Scientist: The target is an Xre family antitoxin component of a toxin-antitoxin system from Bacteroidaceae, with this sequence: MKTICATMDVMPTSVYRLESGTNNFNLKLLMNYLNAINARIVLSSANKSSVVFSDYEQFIDWLIQTRTQVSYTQRILAEKTGITHVTIANIESKKNVVTIDYFLKIIEVLNYELNIESI

Our starting design is a 63-residue minibinder: QENEAAIKVAEKIYDFLKEKGEDALIKSLEVLEKMLENDDDDDYDDVENFYEAFKSVMIKKLQ

Predicted complex (target, then binder):
Amino acid sequence: MKTICATMDVMPTSVYRLESGTNNFNLKLLMNYLNAINARIVLSSANKSSVVFSDYEQFIDWLIQTRTQVSYTQRILAEKTGITHVTIANIESKKNVVTIDYFLKIIEVLNYELNIESI
Amino acid sequence: QENEAAIKVAEKIYDFLKEKGEDALIKSLEVLEKMLENDDDDDYDDVENFYEAFKSVMIKKLQ
């Protein structure tokens, strides 16, 4: 624990990622972390009810339903987010866990923003 | 772009924890340290990325 934390704070991995701009992580990790601190993601909208998820699979179900409600195909969502269609399909089929950068682009296109709340 | 996303999320988490108080911030770091102890084939690199983003935000905010 302390050896890993203290050493990794200044290790080359941190330097490489900061310089390359590749710091990223997946949504399932974020949800697990938040759950451990008794918190959860809330997606807020100006003109729709906020939505919360109990787990990552509920987020995927919500994504498919919400994209479909606004009549977006996976290809239309891909075009609007700048994410490839194959990546969108892999996210929705749970082949890949969505990364935070793609997650933020997807919810923005669907007119939601990220917030955090206590459970 | 990826760095920007990680920082945005870390800022949201920090603001949430700040409203709950210093004990919540300390607990959040302890949770991250426990996640880093798991050196199996899980999301170790992703945990490091999140930790570094959160640490960067904390340093900025505590000045």

How does it sit?

Colleague: Binder helix 1 lays Val9 and Ile13 against a hydrophobic target surface that includes Phe25, Leu30, Tyr33 and Ile100. Helix 2 reaches the target's Tyr33 and Ile37, while helix 3 hydrogen bonds to its Asn24 and Asn26 loop. Every structure and effect here is a computer prediction, unconfirmed by experiment.

Scientist: Does E37G, in helix 2, leave affinity intact?

Colleague: Yes, predicted affinity holds. Neither glutamate nor glycine makes a lasting target contact, so there seems little to lose. The starting design remains the current lead.

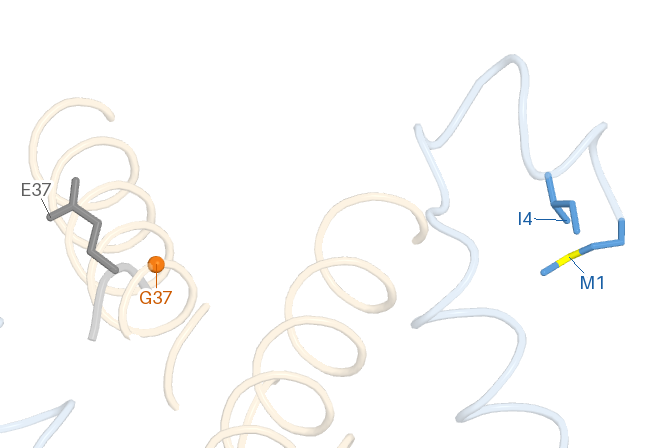
E37G near target Met1 and Ile4, with the old side chain gray, the new one orange and target residues blue. In every panel, a dashed line is a polar contact in that particular model; some don't hold up in repeat predictions, and the text doesn't count them.

Scientist: Is a candidate with V9F, K34F and N49Q, one change in each helix, favourable or unfavourable?

Colleague: Unfavourable in the prediction, so it is dropped. Binder Phe9 reaches target Phe103 but gives up Phe25. Gln49 only grazes target Asn23 and Asn24, losing the asparagine's hydrogen bonds to Arg17 and the Asn24 backbone. Binder position 34 stays off the interface. Either larger contact residue may fit poorly, but the effects can't be separated.

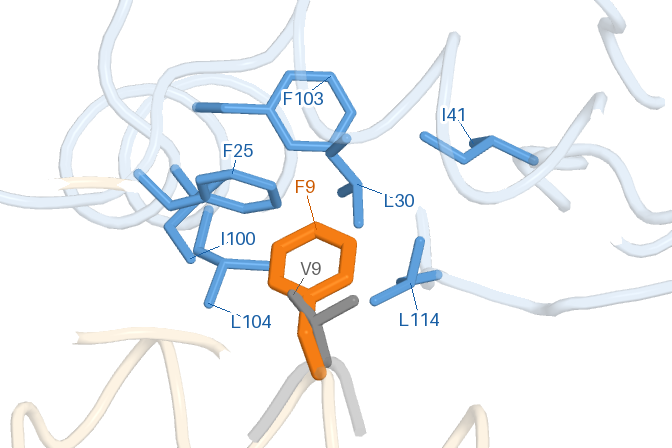
V9F among target residues including Phe25, Leu30, Ile100 and Phe103.

Scientist: How would binding shift with E2D near the N-terminus, E37R in helix 2 and E48D in helix 3?

Colleague: It would probably not shift, and the current lead stays. Binder Asp48 gains a salt bridge to target Arg17 and a hydrogen bond to Ser14. Asp2 withdraws from target Asn24 and the like-charged Asp101, only brushing Thr22, and Arg37 finds no partner. Exposed polar contacts compete with water, which may limit their value.

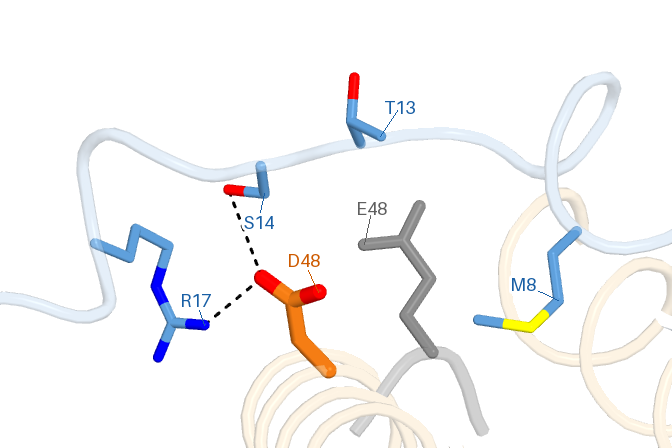
E48D beside target Ser14 and Arg17.

Scientist: How does Y51N, in helix 3, alter recognition of the target?

Colleague: Predicted recognition improves, and this becomes the current lead. Neither residue touches the target steadily, and binder Leu32 even loses contact with target Tyr33, so the contacts don't explain the gain.

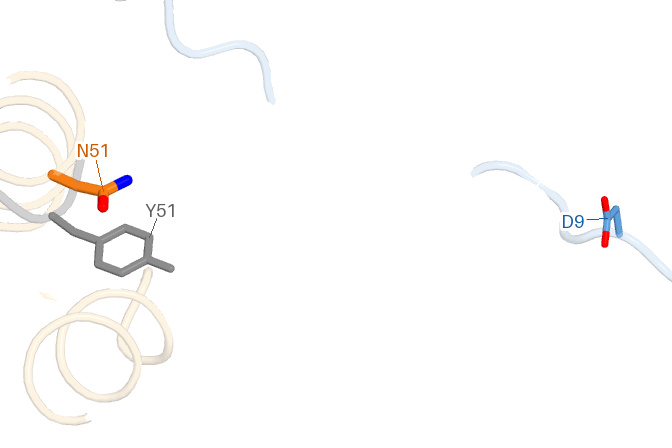
Y51N with target Asp9 nearby.

Scientist: Does Y44W, at the start of helix 3, cost us anything?

Colleague: No cost is predicted, and no gain, so it isn't kept. The larger ring reaches target Thr13 where tyrosine had no stable contact, but that is apparently too peripheral to matter.

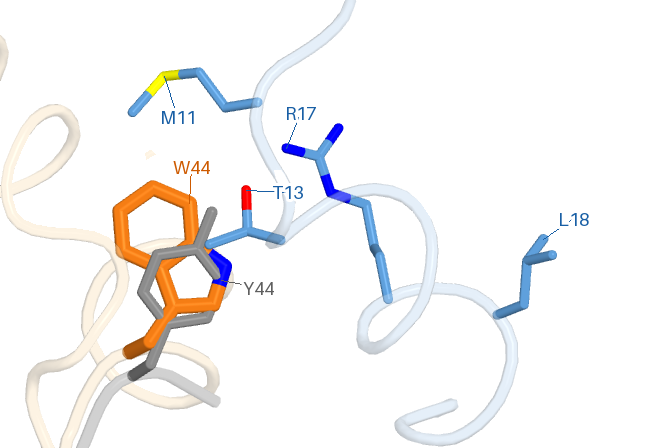
Y44W near target Met11, Thr13, Arg17 and Leu18.

Scientist: Does N49D, by itself, leave affinity intact?

Colleague: No, predicted affinity drops, and we keep Asn49. The aspartate forms a salt bridge with target Arg17 and a backbone hydrogen bond to Asn23. It retains the bond to the Asn24 backbone and loses the one to Thr22. Those contacts don't clearly account for the drop, but a new salt bridge is evidently no guarantee of improvement.

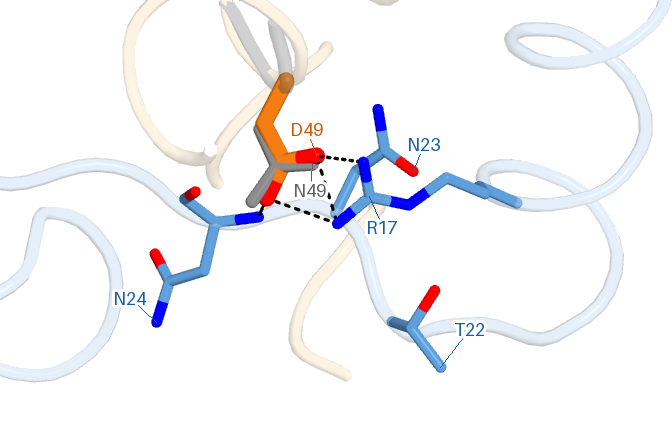
N49D by target Arg17, Thr22, Asn23 and Asn24, with the old binder overlaid on the new pose.

Scientist: Is D42Q, in the loop before helix 3, favourable or unfavourable?

Colleague: Neither; it looks neutral in the model and is left out. Neither side chain engages the target. Binder Asn49 loses its bond to the target's Thr22 backbone, suggesting that bond is dispensable.

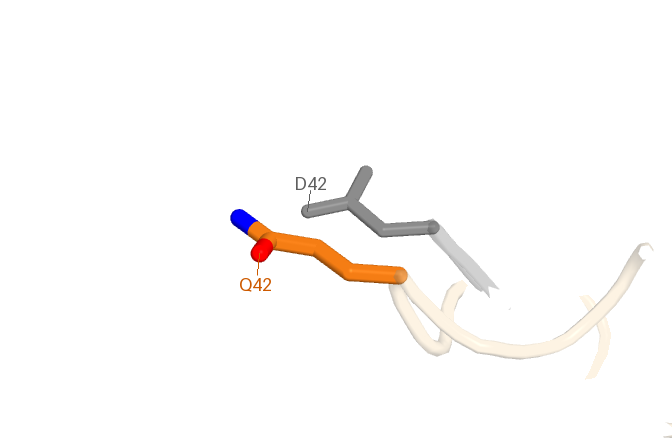
D42Q, with no target residue close enough to draw.

Scientist: How would binding shift if the binder took on N49F?

Colleague: It would likely weaken, so the current lead stands. The ring lies against target Leu18, Asn23, Asn24 and Phe25, but cannot supply asparagine's hydrogen bonds to the loop backbone. Binder Val9 also loses target Phe25, Leu104 and Leu114, so the bulk may disturb the fit further away.

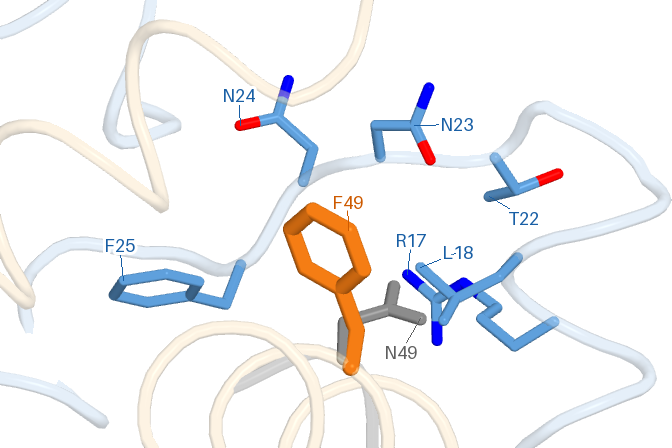
N49F near target Leu18, Asn23, Asn24 and Phe25, with the old binder overlaid on the new pose.

Scientist: How do F16L, V31L and E52F, one per helix, alter recognition?

Colleague: Predicted recognition is unchanged, and they aren't adopted. Binder Leu16 keeps target Glu117 but loses Ala39, Ile116 and Ser118. Leu31 keeps target Tyr33 but loses Ala36 and Ile37. Phe52 settles against target Asn23, which glutamate only grazed, and binder Lys12 adds contact with target Leu114 and Ile116. Gains may be offsetting losses.

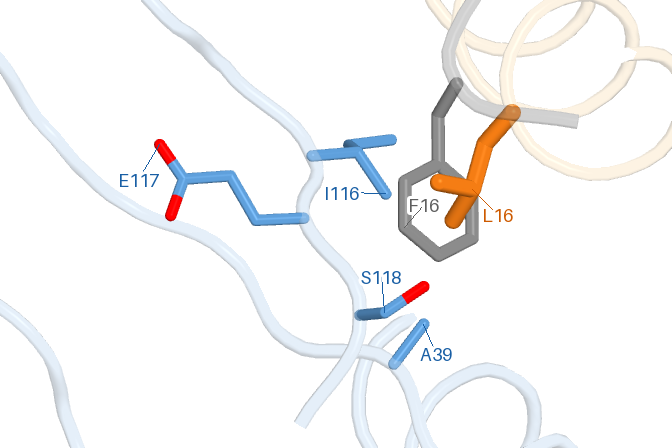
F16L beside target Ala39, Ile116, Glu117 and Ser118.

Scientist: Does F50L, in helix 3, cost us anything?

Colleague: No, it is predicted to gain binding and becomes the current lead. Leucine touches target Phe25 and Tyr33, just as phenylalanine did. Binder Leu17 now meets target Ile37 and binder Leu32 regains Tyr33, although binder Met35 loses target Leu29. Perhaps the smaller side chain lets the helices settle better around those rings.

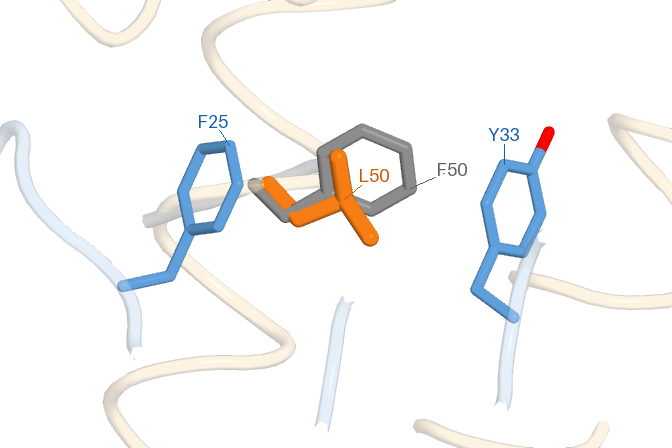
F50L against target Phe25 and Tyr33, with the old binder overlaid on the new pose.

Scientist: Do V9I in helix 1, plus V47A and A53V in helix 3, leave affinity intact?

Colleague: Predicted affinity actually increases, and all three enter the current lead. Binder Ile9 brings an extra carbon to valine's partners, target Phe25, Leu30, Ile100, Leu104 and Leu114. Ala47 still touches target Leu29, while Val53 reaches target Leu18 and Asn23, which alanine did not. Binder Asn3 also gains a hydrogen bond to the Leu18 backbone. Better hydrophobic filling is plausible, though no single change can take the credit.

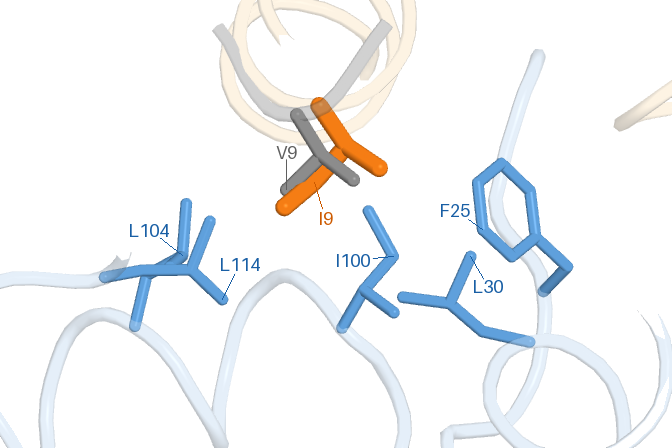
V9I among target Phe25, Leu30, Ile100, Leu104 and Leu114.

Scientist: Are E2F, K34R and N49D together favourable or unfavourable?

Colleague: Unfavourable, by prediction, so none is retained. Binder Phe2 rests on target Asn23, which glutamate only brushed, and Arg34 stays out of contact. Asp49 pairs with target Arg17 but loses the hydrogen bonds to Asn23 and Asn24, while binder Glu52 loses its own bridge to Arg17. The acids may compete for that arginine, though the blame can't be assigned.

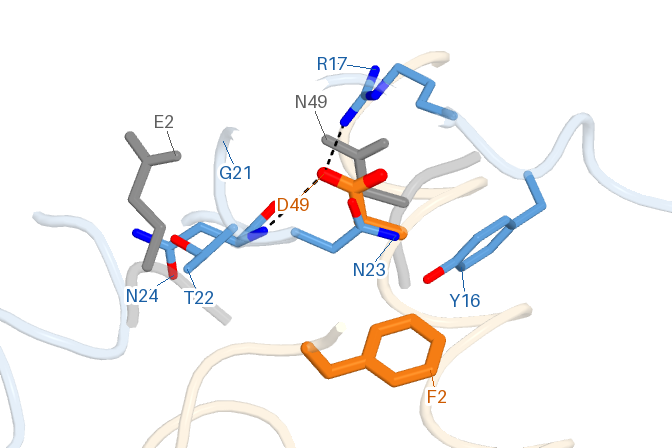
N49D and E2F near target Arg17, Thr22, Asn23 and Asn24.

Scientist: How would binding shift with D46N, in helix 3?

Colleague: It would likely weaken, so Asp46 stays. Asparagine preserves the Phe25 contact and the hydrogen bonds to target Asn26, and adds target Leu29. Elsewhere, binder Ala47 loses that leucine and binder Ile59 loses target Val10. A charged carboxylate may accept those hydrogen bonds more strongly than a neutral amide.

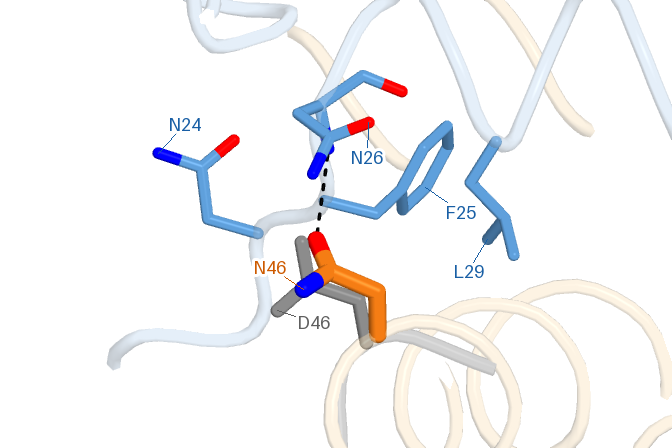
D46N beside target Asn24, Phe25, Asn26 and Leu29.

Scientist: How does D42Q alter recognition in the current lead?

Colleague: Predicted recognition is unchanged, and it is again left out. This binder loop position still has no steady target partner, with or without its charge.

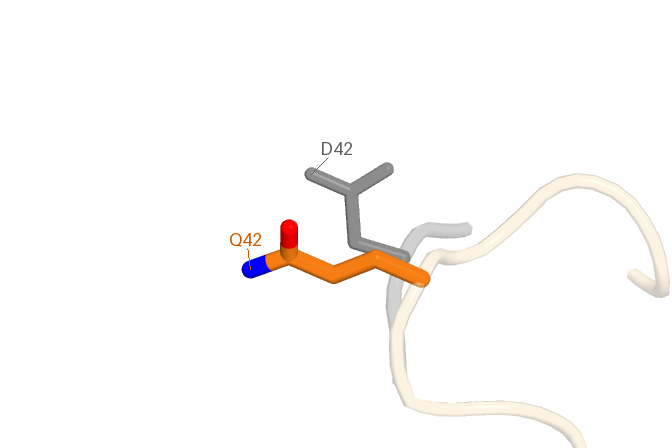
D42Q, with no target residue near enough to show.

Scientist: Does combining V31T, D42Q and N49D cost us anything?

Colleague: Yes, a large predicted loss, so the candidate is discarded. Binder Thr31 keeps target Tyr33 and Ile37 but loses Ala36, and brings a hydroxyl to a hydrophobic patch. Asp49 holds target Asn23 but loses the bond to the Asn24 backbone. Gln42 makes no contact and was neutral alone, which points toward the other changes or the combination.

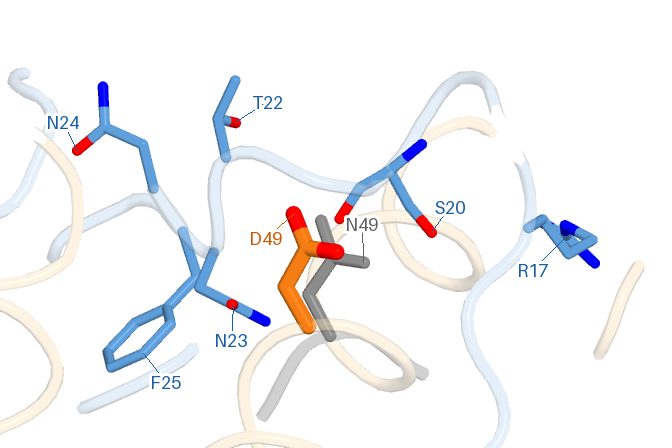
N49D near target Arg17, Asn23, Asn24 and Phe25.

Scientist: Does N49D alone leave the current lead's affinity intact?

Colleague: Yes, predicted affinity holds, though without a gain we keep Asn49. Here the aspartate preserves the hydrogen bonds to target Asn23 and Asn24, while binder Glu52 loses its bridge to Arg17. Its effect therefore seems to depend on the surrounding sequence. The preceding large loss probably involves V31T, alone or in combination.

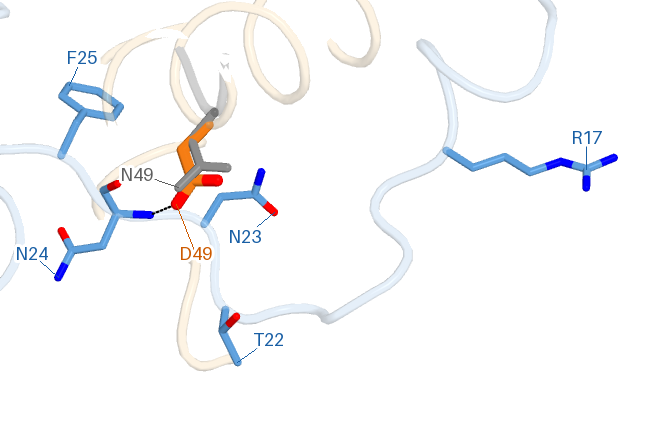
N49D alongside target Arg17, Thr22, Asn23, Asn24 and Phe25.

Scientist: Which design comes out best overall?

Colleague: The one carrying V9I, V47A, F50L, Y51N and A53V. It has a confidently modelled interface and is predicted to bind far better than the start: QENEAAIKIAEKIYDFLKEKGEDALIKSLEVLEKMLENDDDDDYDDAENLNEVFKSVMIKKLQ

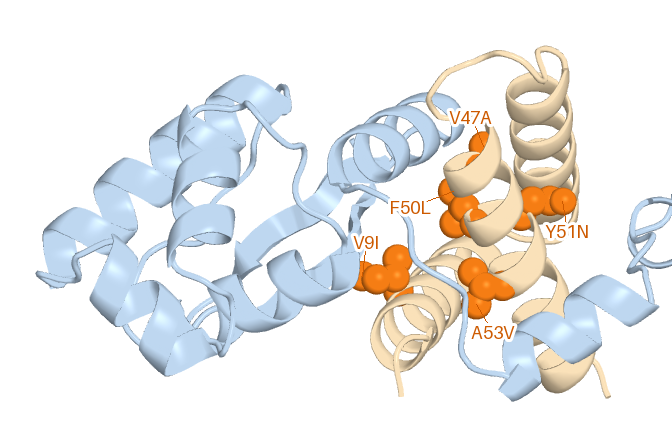
The final complex, with the target pale blue, the binder pale orange and side chains that differ from the start as orange spheres.

Scientist: So what does this target want from a binder?

Colleague: The predictions favour medium-sized aliphatic side chains on its hydrophobic face. That means leucine at binder position 50 against target Phe25 and Tyr33 and, as a set, Ile9 by target Leu30 and Ile100, Ala47 by Leu29 and Val53 by Leu18. Binder Ile13 and Val31 also cover target Tyr33, and position 31 is probably best kept nonpolar.

At the target's Asn23 to Asn26 loop, they favour compact hydrogen-bonding partners, binder Asp46 and Asn49. Avoid removing the charge at 46 or placing a ring at 49, and be wary of phenylalanine at 9. Asparagine is preferred to tyrosine at 51 for no visible reason, binder positions 37, 42 and 44 look tolerant, and new salt bridges to target Arg17 bring no predicted gain in these candidates.